Biochemist: How does a small protein hold on to a surface that mixes an exposed strand edge, greasy side chains and scattered charges? The target is a PqqD family protein from Bacteroidales, and the design is a 94-residue minibinder.

Target sequence: MKIKKGFTLHQVGDEYIIMQSGTGNVDFSNIISLNPTAARLWKSVEGKEFDVKMLTIYLTEHYEVEADTAACDARQVIKDWLKAGIIE

Starting binder: SKPKLEPGDRANQMIEFNAGNGGEPISKREIDETMEIGGIFASALRDALDAGKSEDEMEAAVLEAAKGSPKARRVAKEFLALAKRLLREARENQ

Modelled complex:
């Protein structure tokens, strides 16, 4: 899986938001907010091919968390990002 | 040592401001100083874009939406700077 072309993460105030740009245009009608943990996961895979295992490893490397919990969270993140249409 | 992954910090929280904002929509609250700022600006930008408004008109709409609090005004300035930069970059890539 990878982040679709044109999706970028930005910090506005205390919010982390994802915006989509195309050739000559920016889509302001679809703004997605991530919490800080999701924003860190996004940054860790930006520009890369990734899977659920990569996200799980990131969580276990950066948080004191059980592996099963990290895997569950990683699967949910991928499910949410697929549903929002920001990864492929 | 590493921080614990608390339930409130888990990455399973994502908010979409387009099709059914996970935070409170501005129309539900009509207030206040602690409101989720992203929803306010998403609504203002969407309305301005649908109406075919210019950059100056979009800027005015976002600043009007931020009228309710000093925090919202501060964030609106950052958001406008981001939006202008993204529009400029998109136009330069045509």

Structural biologist: It has to cover nonpolar surface while replacing the hydrogen bonds that polar groups would otherwise make with water. Every structure and outcome here is computed rather than measured, so the rankings reflect predicted binding.

Biochemist: Start in the binder's third helix, with Leu82→Glu.

Structural biologist: It ranks lower than the starting design. Leu82 rests against the target's His10, whereas the glutamate variant has no reliably predicted arrangement. Losing nonpolar cover may be the cost, but I cannot describe the new contacts.

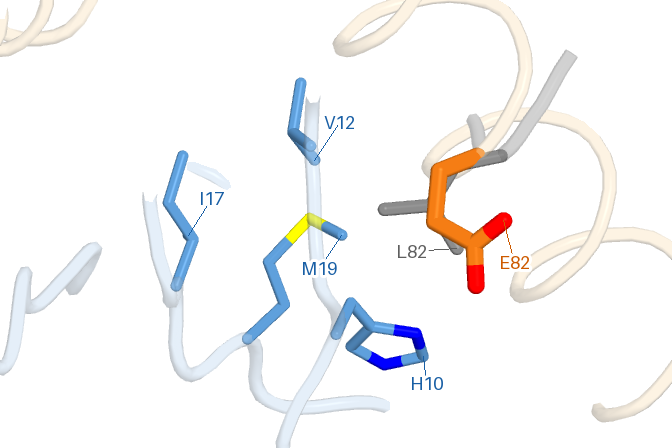
Leu82→Glu near target His10, Val12, Ile17 and Met19, with the old side chain gray, the new one orange and target residues blue. Throughout, dashed lines are the polar contacts of just the one model drawn; the text counts only contacts that most of the models share.

Biochemist: What about Asn12→Gly, in a loop?

Structural biologist: It scores level with the start. Asn12 lies against target Gln76, while glycine only grazes Gln76, Val77 and Asp80. The amide seems dispensable, though new contacts elsewhere may compensate. Ties are not carried forward, so the start remains the working design.

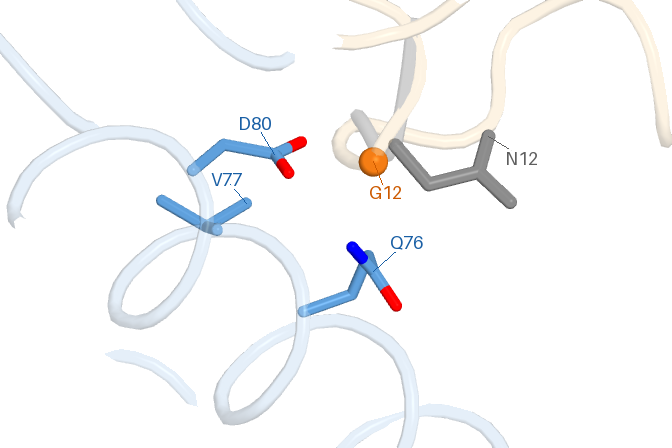
Asn12→Gly beside target Gln76, Val77 and Asp80.

Biochemist: And Gly39→Met, in the first helix?

Structural biologist: The ranking hardly moves. Neither residue keeps in contact with the target, so the added bulk apparently has nothing to cover.

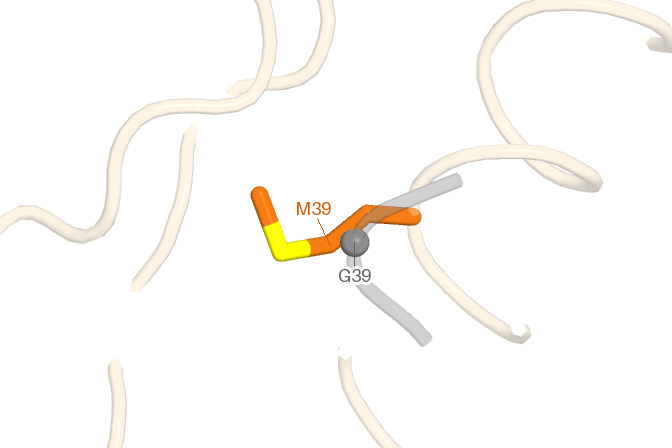
Gly39→Met, with no target residue near enough to draw.

Biochemist: How does Arg10→Leu + Ile15→Val fare?

Structural biologist: It ranks far higher and becomes the working design. In the binder's loop, Arg10 forms a salt bridge with target Asp73. Leucine instead nestles among the target's helical Thr37, Leu41, Leu59, Asp73 and Val77, and binder Gln13 gains a backbone hydrogen bond to target Asn35. Position 15 pairs its backbone with target Ser33 either way. Filling a largely nonpolar pocket with leucine is the likelier explanation, but the two mutations are not separated.

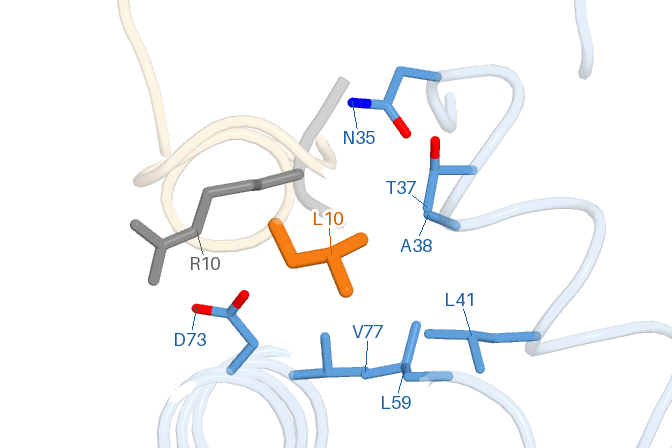
Arg10→Leu among target Thr37, Leu41, Leu59, Asp73 and Val77.

Biochemist: On that background, what does Gly38→Ile do?

Structural biologist: It scores above the working design and is kept. Glycine, in the first helix, offers a backbone hydrogen bond to target Glu15, while isoleucine lies across Val12, Glu15 and Ile17 on the target's strands. Burying that surface plausibly helps, although binder Thr34 and Met35 also change their contacts.

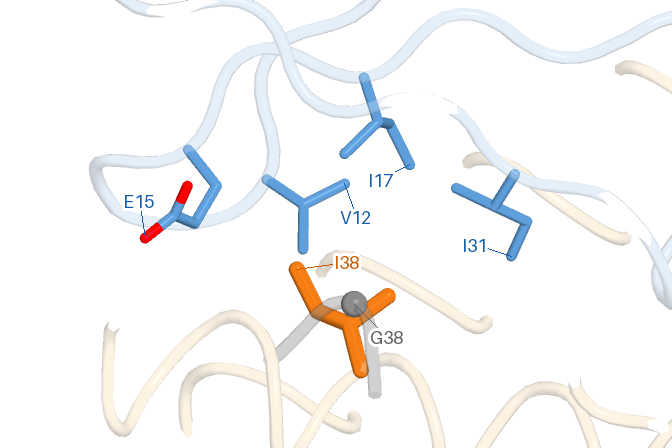
Gly38→Ile near target Val12, Glu15, Ile17 and Ile31, with the old binder overlaid on the new pose.

Biochemist: And Gly39→Met, now with isoleucine next door?

Structural biologist: Again it ranks about the same, so glycine stays. Position 39 still has no lasting target contact. Adjacent helix residues point in different directions, which probably explains the contrast with 38.

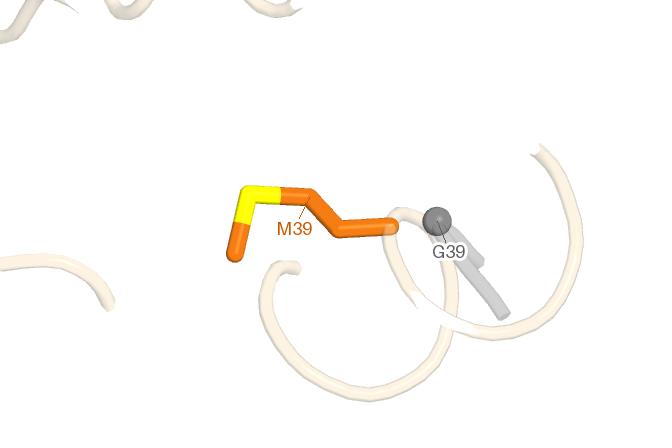
Gly39→Met, with no target residue within drawing distance.

Biochemist: What happens with Val15→Met + Leu86→Glu?

Structural biologist: That pair ranks lower. Met15 keeps the backbone bond to target Ser33 and adds side-chain contact there. In the third helix, Leu86 covers target Met19 and Val26, whereas glutamate touches His10 and Val26 and leaves Met19. I suspect the charge suits that greasy patch poorly, but either mutation could contribute.

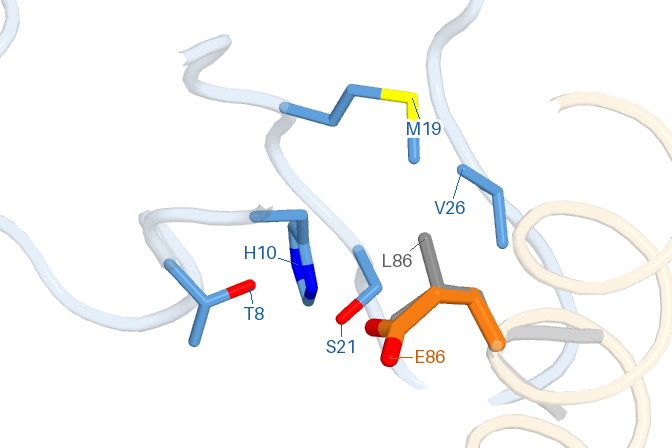
Leu86→Glu near target His10, Met19 and Val26.

Biochemist: Back in the first helix, what about Leu45→Thr?

Structural biologist: It ranks higher and joins the working design. Both side chains touch target Phe28, and elsewhere binder Lys4 gains contact with target Glu64. A smaller residue might accommodate the ring better, but the contacts do not really explain the gain.

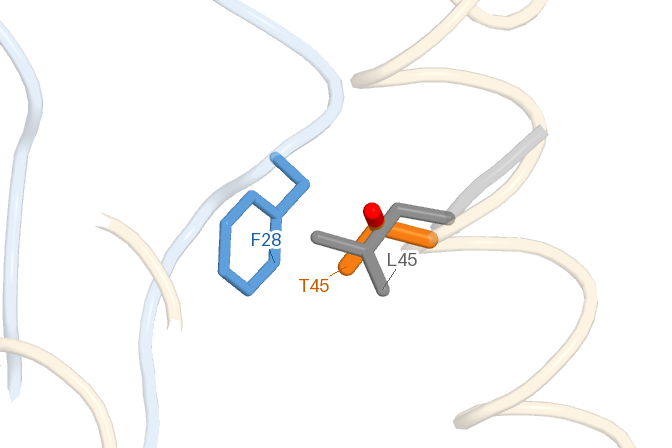
Leu45→Thr beside target Phe28.

Biochemist: And Lys2→Leu, near the amino terminus?

Structural biologist: It ties with the working design. Lysine hydrogen-bonds to the backbone of target Thr60 and leans on His62 and Tyr63. Leucine gives up that bond, keeps both ring contacts and adds Glu64, apparently an even trade.

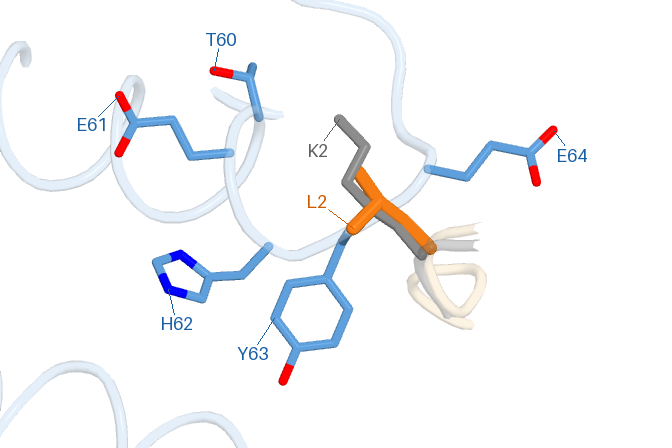
Lys2→Leu near target Thr60, His62, Tyr63 and Glu64.

Biochemist: How about Phe79→Val + Leu86→Ala?

Structural biologist: It scores far below the working design. Phe79 meets target Phe28, and Leu86 meets target Met19 and Val26. With both shortened, the binder cannot be placed with confidence. The third helix probably loses too much nonpolar bulk, though I cannot divide the blame.

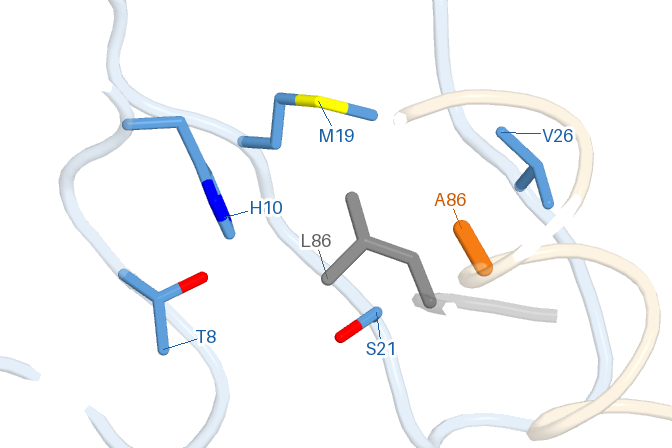
Leu86→Ala with target His10, Met19 and Val26.

Biochemist: What does Leu87→Phe give?

Structural biologist: A far lower rank. Both residues contact target Val26 and Phe28, so the contacts alone do not account for it. The larger, rigid ring may fit badly against that loop.

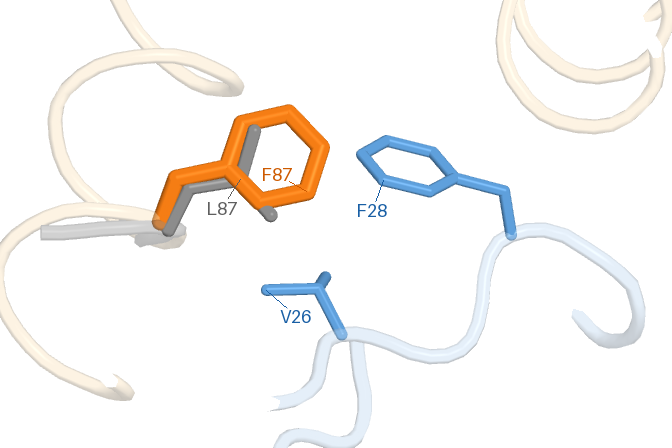
Leu87→Phe beside target Val26 and Phe28.

Biochemist: In the binder's strand, what about Met14→Leu?

Structural biologist: There is no real change in rank. Methionine touches target Ile32 and Asp80, and leucine touches Ile32, Leu34 and Ala84. Either hydrophobic side chain seems adequate, and methionine stays.

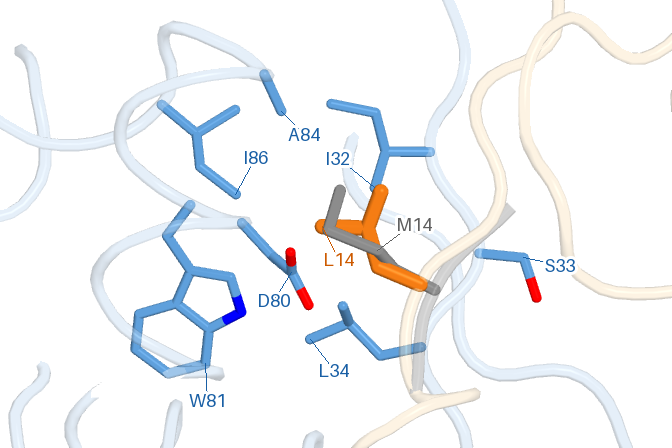
Met14→Leu near target Ile32, Leu34, Asp80 and Ala84.

Biochemist: And its neighbor, Val15→Ser?

Structural biologist: That scores about even too. The backbone hydrogen bond with target Ser33 survives, suggesting that this position works mainly through strand pairing, which either residue can supply.

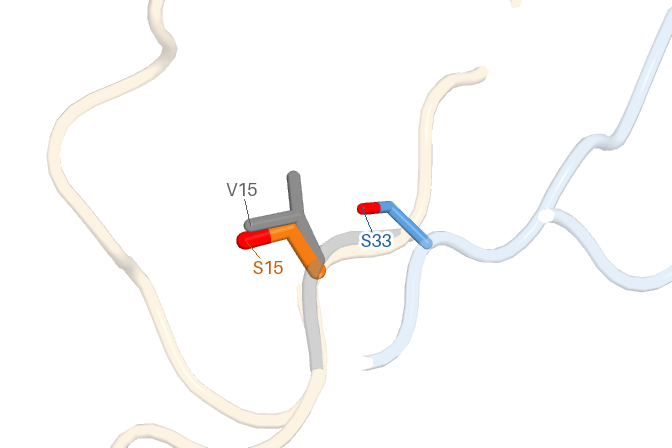
Val15→Ser opposite target Ser33.

Biochemist: What comes of Ala42→Glu + Arg91→Val?

Structural biologist: The variant ranks far lower. Ala42, in the first helix, just brushes target Phe28 and Ile31. Glutamate presses against both and hydrogen-bonds to the backbone of target Ser29. Position 91 loses a glancing contact with target Gly24, and binder Asn18 loses its bond to target Asn30. Burying a carboxylate may cost more than its hydrogen bond repays, but the effect is not isolated.

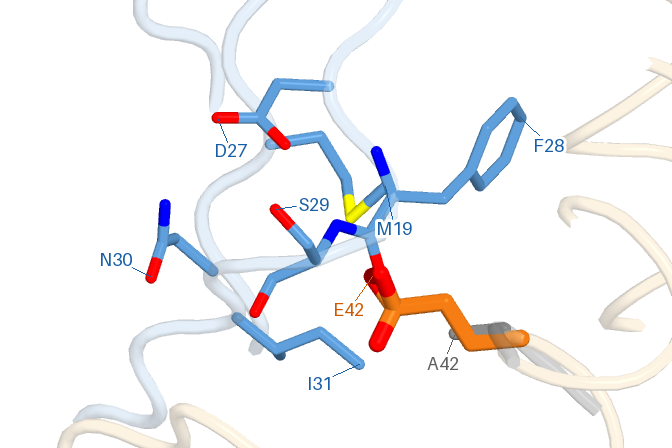
Ala42→Glu near target Phe28, Ser29, Asn30 and Ile31.

Biochemist: How does Lys4→Asn compare?

Structural biologist: It ranks alongside the working design. Lysine lies against target Glu64, while asparagine only skims Tyr63 and Glu64, so that loop contact appears to matter little.

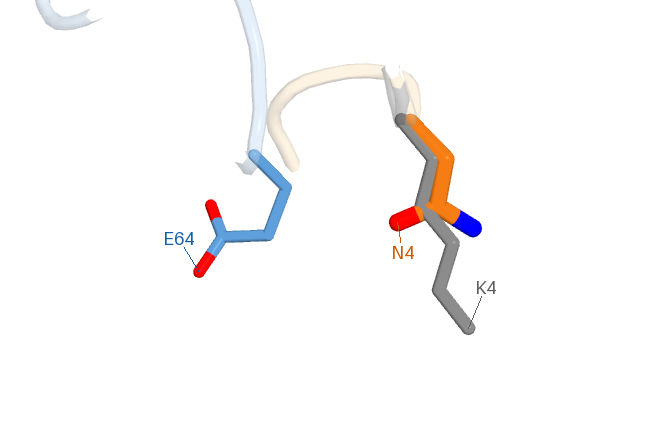
Lys4→Asn beside target Glu64.

Biochemist: And Glu16→His + Leu86→Lys?

Structural biologist: It falls far below the working design. Position 16 keeps its contacts with target Ile32 and Ala84. Lys86 leaves target Met19 and Val26 for a salt bridge with Glu15, and binder Leu87 loses target Val26 too. The ion pair seems a poor substitute for nonpolar packing, although the histidine may share responsibility.

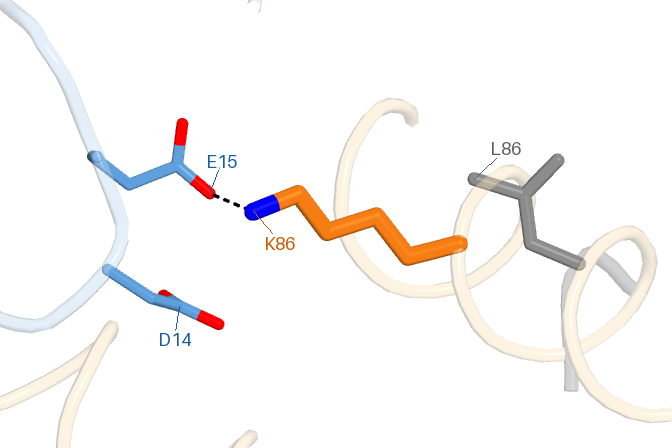
Leu86→Lys near target Asp14 and Glu15, with the old binder overlaid on the new pose.

Biochemist: What about Pro3→His?

Structural biologist: Its rank is essentially unchanged. Like proline, histidine touches target Tyr63 and pairs its backbone with Glu64. It adds contact with target Arg40 and a backbone bond to His62, so extra contacts need not improve predicted binding.

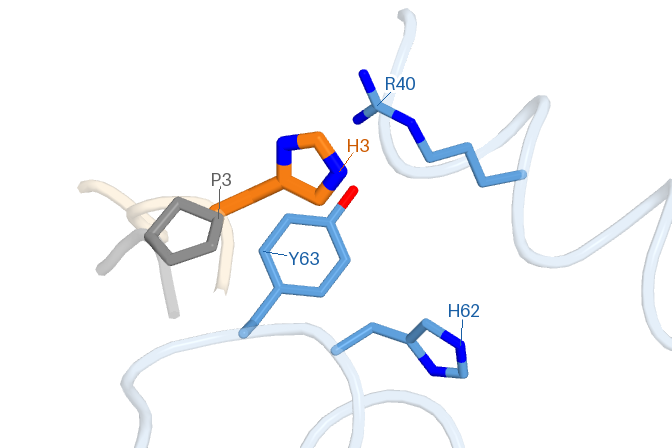
Pro3→His near target Arg40, His62 and Tyr63.

Biochemist: And Pro3→Glu + Phe17→Tyr?

Structural biologist: The pair scores about the same as the working design. Glutamate keeps proline's contacts, adding a salt bridge to target Arg40 and a backbone bond to His62. Tyrosine retains phenylalanine's backbone pairing with target Ile31. Competition from water may leave the salt bridge worth little.

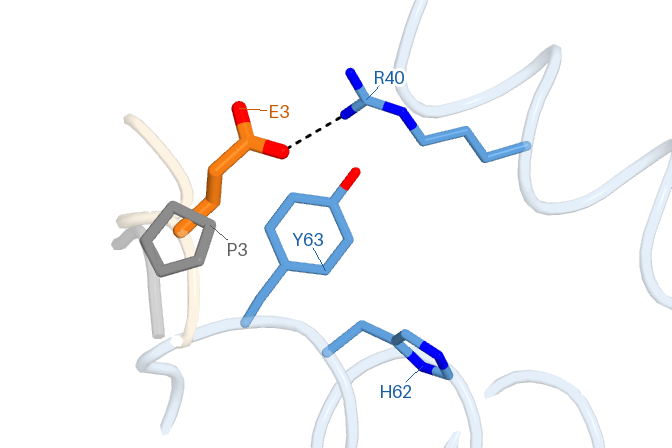
Pro3→Glu near target Arg40, His62 and Tyr63.

Biochemist: Which design comes out on top?

Structural biologist: The one carrying Arg10→Leu + Ile15→Val + Gly38→Ile + Leu45→Thr. It ranks far higher than the start, and its interface is predicted with confidence.

Final binder: SKPKLEPGDLANQMVEFNAGNGGEPISKREIDETMEIIGIFASATRDALDAGKSEDEMEAAVLEAAKGSPKARRVAKEFLALAKRLLREARENQ

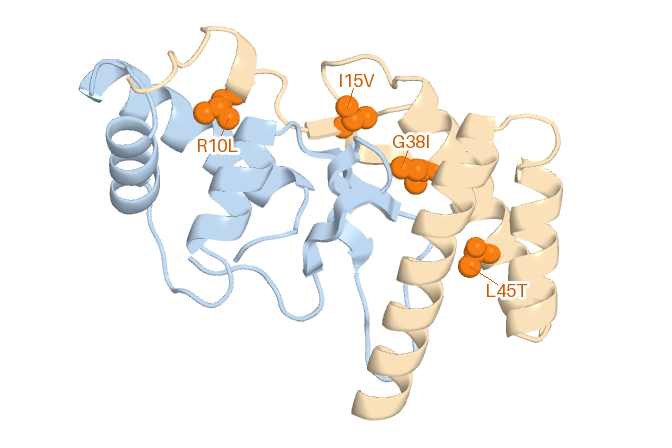
The whole final complex, with the target pale blue, the binder pale orange and side chains that differ from the start as orange spheres.

Biochemist: So what does this target want from a binder?

Structural biologist: The predictions favor a paired strand flanked by well-fitted nonpolar side chains. Binder positions 15 and 17 supply backbone bonds to target Ser33 and Ile31 and tolerate some side-chain variation. Leucine at 10, judged only together with Val15, suits the pocket around target Leu41, Leu59 and Val77. Isoleucine at 38 covers target Val12 and Ile17, and threonine is preferred over leucine at 45, beside target Phe28.

They also favor keeping the binder's Phe79, Leu82, Leu86 and Leu87 against target His10, Met19, Val26 and Phe28. Avoid glutamate at 82 and phenylalanine at 87. With less certainty, because the mutations come in pairs, avoid charge at 42 or 86 and smaller side chains at 79 and 86. The substitutions at binder positions 2, 3, 4, 12, 14 and 39 make little predicted difference.